# A Minibinder Against a Thermococcus DUF3213 Protein

Our target was a DUF3213 domain-containing protein from Thermococcus: MTTERVFNKKLTRLDLKFGDINWEKATIKQYELEKDERVWRIFLNGYARNGFVIFDEELFPREELLKALEELKPEVVGEKTLTVQELIEESMSWNNVFSHS

We began with this 92-residue minibinder: LLAELIKLKLFVESLINQNIKDEPFINLAAKKIRRLINKAGSDLSILYILRKITIEAIDKVSPDNIDLREALEIVEKRIKKAEEEEKKKKSQ

Predicted structure:
Amino acid sequence: MTTERVFNKKLTRLDLKFGDINWEKATIKQYELEKDERVWRIFLNGYARNGFVIFDEELFPREELLKALEELKPEVVGEKTLTVQELIEESMSWNNVFSHS
Amino acid sequence: LLAELIKLKLFVESLINQNIKDEPFINLAAKKIRRLINKAGSDLSILYILRKITIEAIDKVSPDNIDLREALEIVEKRIKKAEEEEKKKKSQ
């Protein structure tokens, strides 16, 4: 009975801007991080030069995440903590929260 | 397994919400689905969830992607086999 433990798990969202990004770099890096089990959601926008990552900071220190993105010259412009349950509720809404965050 | 299912559902939702049509991402979704079908074995409750996720990916992300269509065929075949095994157990 670990369902409640999974839904209550805390995740970190970092909102990012990038000093050196294009569509090709964004796509490659997003694909690489999408395979990492510690990453729960990622969006890197090579045209707008921004994005976000939602990840398990207990297993993936943000310093390591930012190091993985360092060639894109990331700058953290926002952050928040949310639970897995909150992420699911945001994802299931027609109100596209990712467009405003 | 539950965490993996949640992450798969969230991944498919992100493809829909971000309007990602890049074939490598769609093929990655199909690969994740097939891996979880294998882990599910004959667990019908998990297989029904995987079928639903696969249908959503086809309908909302890429209706013509061969890898997603194959994943759907695989999960439906596994469901049919598991349902037949349940019927045989009851008739024994």

Every structure and outcome here came from computational prediction, and none was measured.

Let us start with the site. The binder's first helix crossed the target's strand at Trp40, touching it through Ile6, Lys7 and Leu10, while Ile6 also reached target Phe7, Val84 and Ile88. From the binder's second helix, Pro24, Phe25 and Leu28 gathered around target Tyr31. Each mutant was built from, and compared with, the best design so far, which I will call the parent sequence.

## The first helix and the target's strand

The first mutant combined L10W, E13T and S14E, and was predicted to be severely damaging. Binder Leu10 had rested against target Trp40 and Leu87, while Glu13 and Ser14 only grazed the target. Afterwards, no reliable binding arrangement emerged. Tryptophan may have been too bulky, although the three swaps could not be separated.

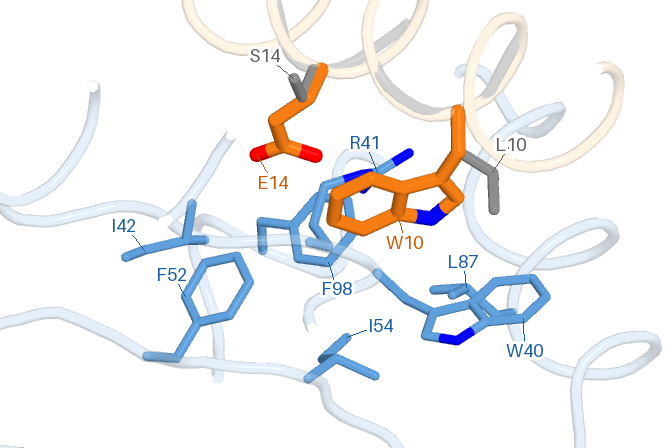
L10W and S14E laid onto the parent's pose near target Trp40, Arg41 and Leu87, with old side chains gray, new ones orange and target residues blue. These views use one predicted model apiece and draw its polar contacts as dashes; the description keeps to bonds found in a majority of the models.

Next came L10Y with S14Q, which underperformed badly in silico. Again the leucine beside target Trp40 was gone, and again the binder could not be placed with confidence. Both results suggested limited room for an aromatic ring, though binder position 14 had changed each time too.

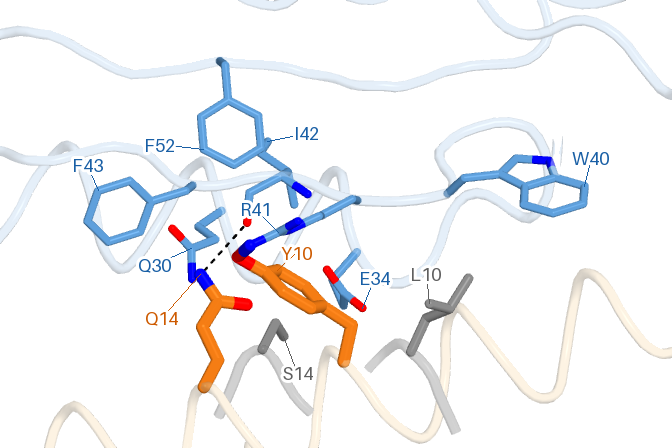
L10Y and S14Q beside target Glu34, Trp40, Arg41 and Phe43.

E13K, on its own, was predicted to be highly damaging. Binder Glu13 had only brushed target Arg41 and Ser91, yet reversing its charge left no convincing complex. A plausible reason was repulsion between the new lysine and that arginine, since charges interact without close packing.

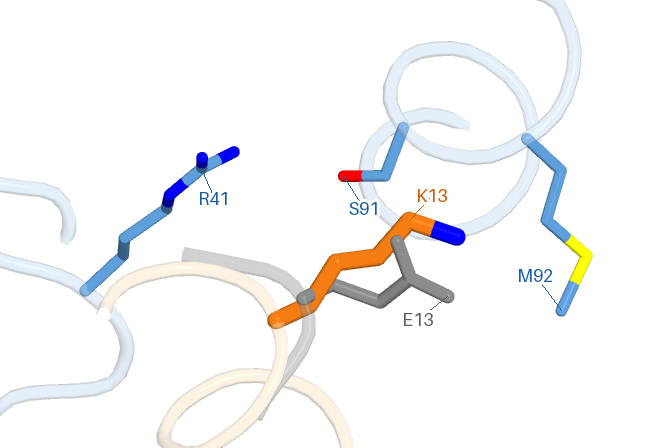
E13K near target Arg41, Ser91 and Met92.

## The two ends of the first helix and their neighbours

With L2Y, I6T and I20V, the design fell far behind the parent sequence in silico. Binder Leu2 had touched target Thr3 and Val6, Ile6 had filled the hydrophobic patch around target Phe7 and Trp40, and Ile20 had skimmed target Gln30. The mutant's placement was uncertain. Putting a small, polar threonine into that patch was a likely culprit, but it was never tested alone.

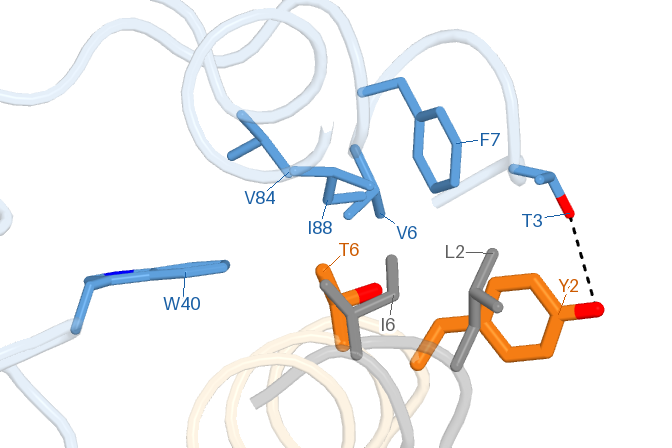
I6T and L2Y among target Thr3, Val6, Phe7, Trp40, Val84 and Ile88.

Pairing L2A with E13R was predicted to do heavy damage, and no dependable complex was found. Alanine offered less surface to target Thr3 and Val6, while arginine put a positive charge near target Arg41. Given the lysine result, the charge alone may have been enough.

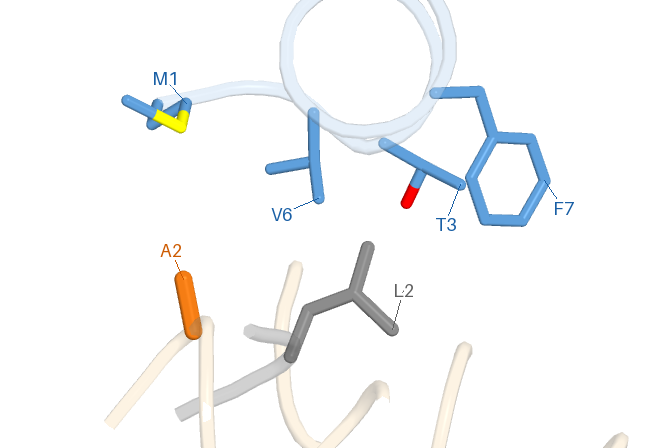
L2A beside target Met1, Thr3, Val6 and Phe7.

The mutant carrying K7F, Q18L and K32H greatly underperformed in silico. Binder Lys7 and Gln18 had hydrogen-bonded to the target backbone at Glu37 and Ile42, respectively, whereas binder Lys32 had hardly reached target Glu34. Phenylalanine and leucine side chains cannot make such bonds, which may explain why the binder had no settled position.

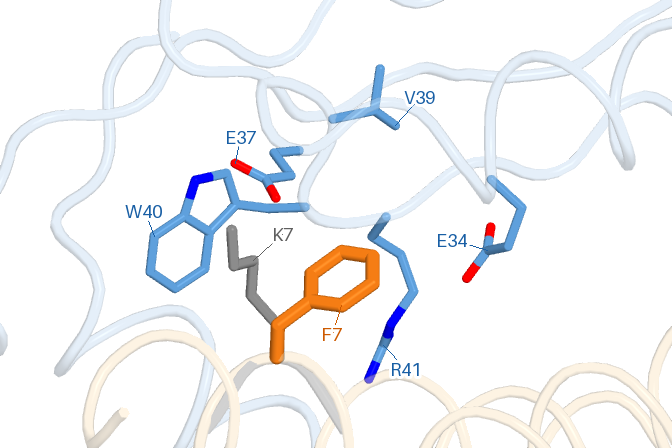
K7F laid onto the parent's pose near target Glu37, Val39 and Trp40.

L10P together with L28F was also predicted to be very damaging. Binder Leu10 had sat on target Trp40, and Leu28 on target Tyr31 and Lys35, but the mutant gave no trustworthy arrangement. Proline lacks the backbone hydrogen that a helix needs and probably disturbed the first helix, though the larger ring at position 28 may have contributed.

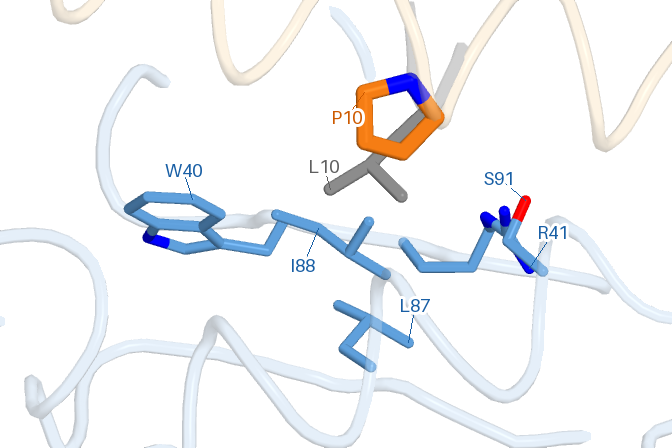
L10P laid onto the parent's pose near target Trp40, Arg41 and Leu87.

Then came L2M with N17D, which outperformed the parent sequence in silico. At binder position 2, methionine kept target Thr3 and traded Val6 for Phe98. Binder Asn17 had lacked a steady partner, whereas Asp17 formed a salt bridge with target Arg41. That charge pairing seemed the likelier source of the gain, although neither swap was isolated. Both were carried forward.

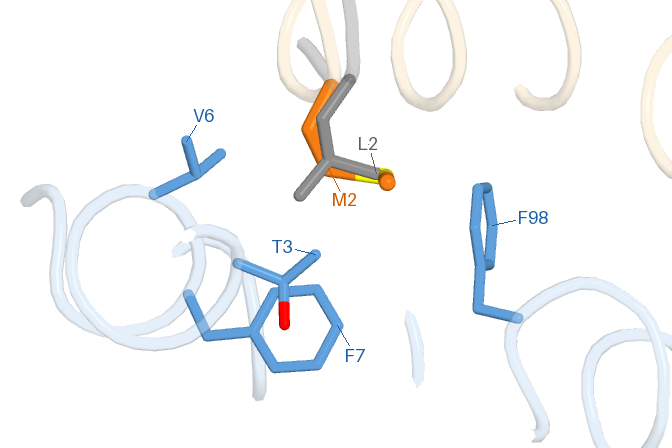
L2M among target Thr3, Val6, Phe7 and Phe98.

On this new parent sequence, M2L, E13D and Q18E together underperformed in silico. Binder Leu2 returned from target Phe98 to Val6, and shortening residue 13 moved its hydrogen bond from target Ser93 to Ser91. Binder Glu18 stayed against target Phe43 but lost glutamine's hydrogen bonds to target Gln30 and the Ile42 backbone. That loss may have outweighed a new contact between binder Lys52 and target Val97.

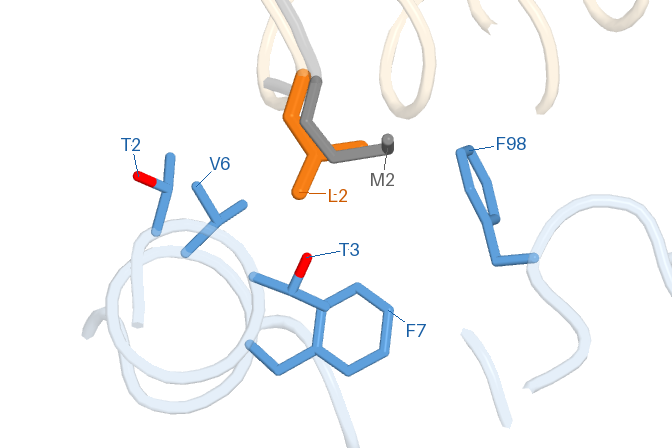
M2L beside target Thr3, Val6, Phe7 and Phe98.

## Around target Arg41, Ile42 and Phe43

For K7P with Q18E, the predicted damage was severe, and the complex could no longer be modelled reliably. Binder Lys7 had lain along target Trp40 and bonded to the Glu37 backbone, and binder Gln18 had bonded to target Gln30 and Ile42. The swaps probably compromised both attachments, with proline also straining the helix.

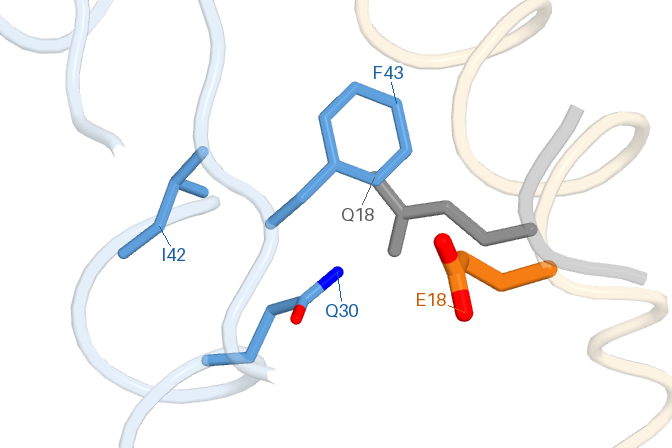
Q18E near target Gln30, Ile42 and Phe43.

Combining Q18E with K87R underperformed in silico, though less drastically. Binder position 87, on the fourth helix, had no steady target contact as either residue. Glu18 again kept its contact with target Phe43 and lost the hydrogen bonds, making it the likelier cause. Glutamine's amide can donate a hydrogen to a backbone carbonyl, and a charged glutamate cannot.

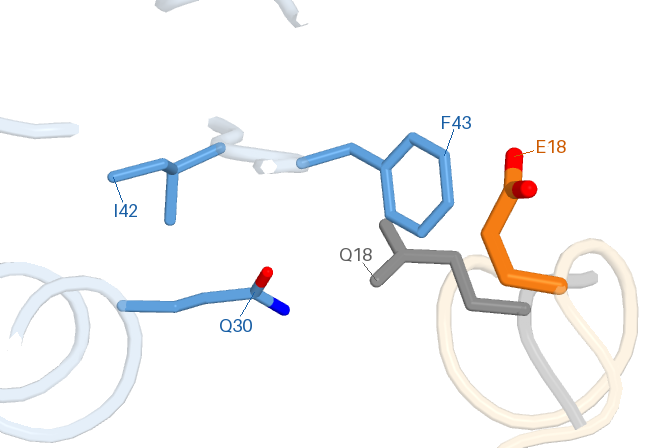
Q18E with target Gln30 and the strand residues Ile42 and Phe43.

The single swap S14T was predicted to be advantageous. Binder Ser14 had only grazed target Glu34 and Arg41, whereas threonine hydrogen-bonded to Arg41, perhaps because its methyl group helped orient the hydroxyl. Elsewhere, binder Ala3 left target Val6, and binder Gln18 and Lys52 lost their bonds to the target backbone at Ile42 and Asn96. Thr14 joined the parent sequence.

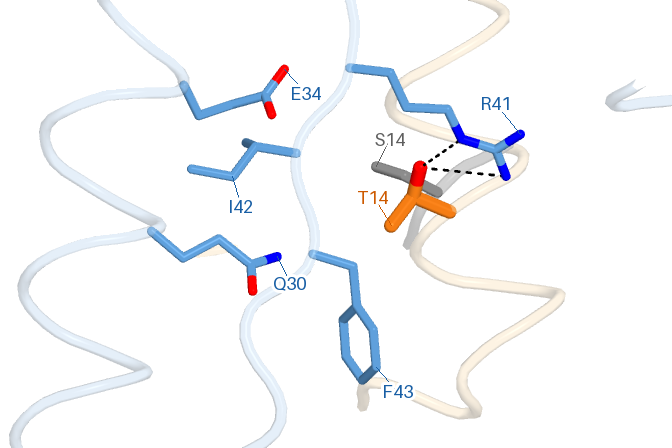
S14T among target Glu34, Arg41, Ile42 and Phe43.

The next mutant brought together M2L, Q18E and K87R, and it outperformed that parent in silico. Binder Met2 had by now touched only target Phe98, whereas leucine reached Thr3 and Val6 as well. Binder residue 18 lay against target Phe43 before and after, and residue 87 still had no steady partner. Why did swaps from losing mutants now come out ahead? Plausibly, Gln18 had already given up its hydrogen bonds, so glutamate cost little while leucine improved the packing. All three swaps were kept.

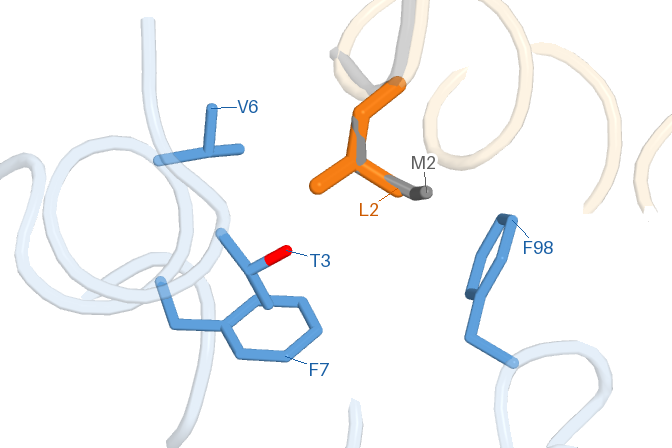
M2L with target Thr3, Val6, Phe7 and Phe98.

## From target Trp40 to the C-terminal helix

A3I with I20H underperformed by a wide margin in silico. Binder Ile3 kept alanine's contact with target Trp40 and added Val6, but His20 gave up isoleucine's packing against target Phe43 and scarcely reached Gln30. Binder Ile6, Pro24 and Leu28 also lost contact with target Phe98, Tyr31 and Glu34, respectively. Such scattered losses suggested that one or both swaps had shifted the whole binder.

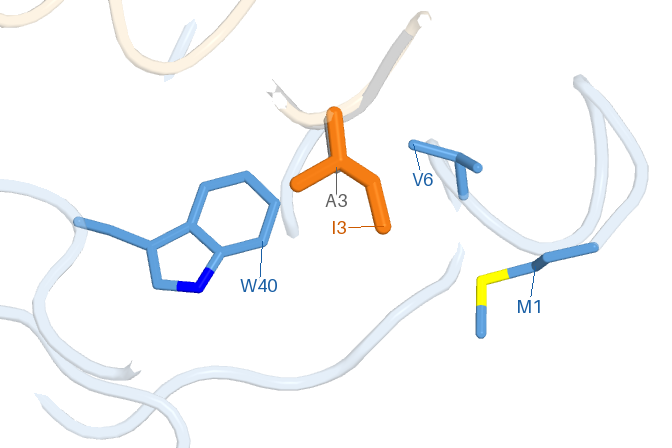
A3I beside target Met1, Val6 and Trp40.

Taken alone, K7I was predicted to be strongly damaging, leaving no credible complex. Binder Lys7 had offered a flexible hydrocarbon stem to target Trp40 and an amino group to the Glu37 backbone. Short, branched isoleucine has no such tip, so hydrophobicity alone was apparently insufficient here.

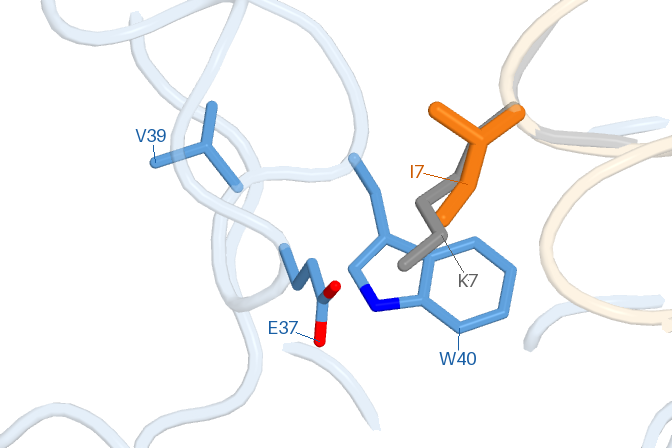
K7I laid onto the parent's pose beside target Glu37, Val39 and Trp40.

The mutant with K7G and P24S likewise underperformed severely in silico, and its position on the target was unresolved. Glycine removed the side chain that had engaged target Glu37 and Trp40, while serine replaced the proline ring that had met target Tyr31. Either could have mattered, but the result fitted a need for lysine at binder position 7.

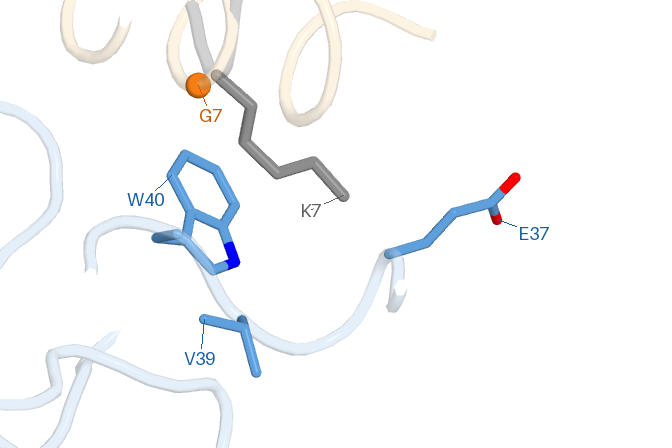
K7G near target Glu37, Val39 and Trp40.

E13D with K52I was predicted to be advantageous. Binder Glu13 had simply leaned on target Ser91, whereas the shorter aspartate hydrogen-bonded to Ser91, Ser93 and Trp94. On the binder's third helix, Ile52 settled against target Val97, where lysine had only brushed Asn96. Binder Leu10 and Thr14 also gained contacts with target Arg41 and Phe43, respectively. The polar network, the hydrophobic contact or both could have explained the gain, and both swaps were retained.

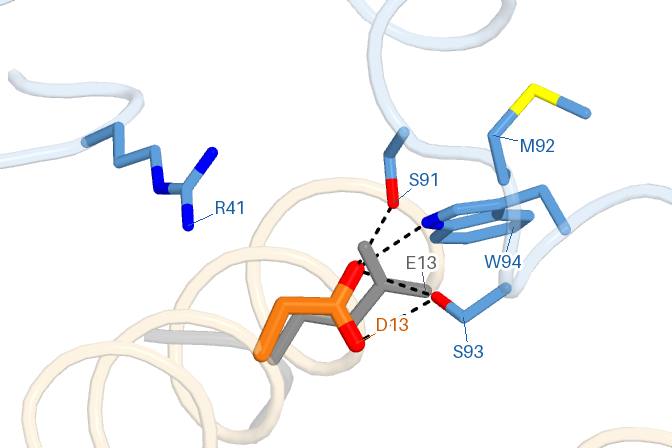
E13D among target Arg41, Ser91, Ser93 and Trp94.

## The interface as a whole

That last mutant was the best design overall: LLAELIKLKLFVDTLIDENIKDEPFINLAAKKIRRLINKAGSDLSILYILRIITIEAIDKVSPDNIDLREALEIVEKRIKKAEEEERKKKSQ

It far outperformed the starting design in silico, and differed from it by E13D, S14T, N17D, Q18E, K52I and K87R, with position 2 back at leucine.

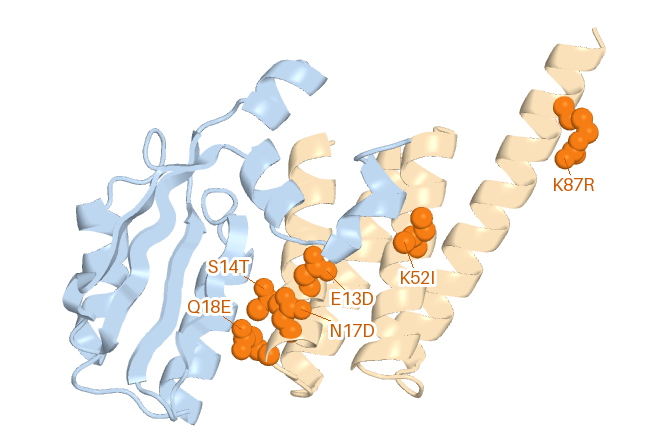
The final complex, with the target pale blue, the binder pale orange and side chains that differ from the start as orange spheres.

So what did this target want? The predictions favored an aliphatic stripe of binder Leu2, Ile6 and Leu10 across the surface formed by target Phe7, Trp40, Leu87 and Phe98, with binder Lys7 reaching the target backbone at Glu37. Around that core, binder Pro24, Phe25 and Leu28 enclosed target Tyr31, binder Ile20 met target Phe43, and binder Ile49 and Ile52 covered target Val97.

Near target Arg41 and Ser91, they favored short polar side chains: aspartate at binder positions 13 and 17, and threonine at 14. Position 18 depended on context, with glutamate apparently tolerated once glutamine's hydrogen bonds had gone.

The predictions argued most directly against a positive charge at binder position 13 and against replacing Lys7. With less certainty, because those swaps came in groups, they also disfavored aromatic rings at 10, a polar residue at 6, changes to Ala3 or Ile20, and proline within the first helix.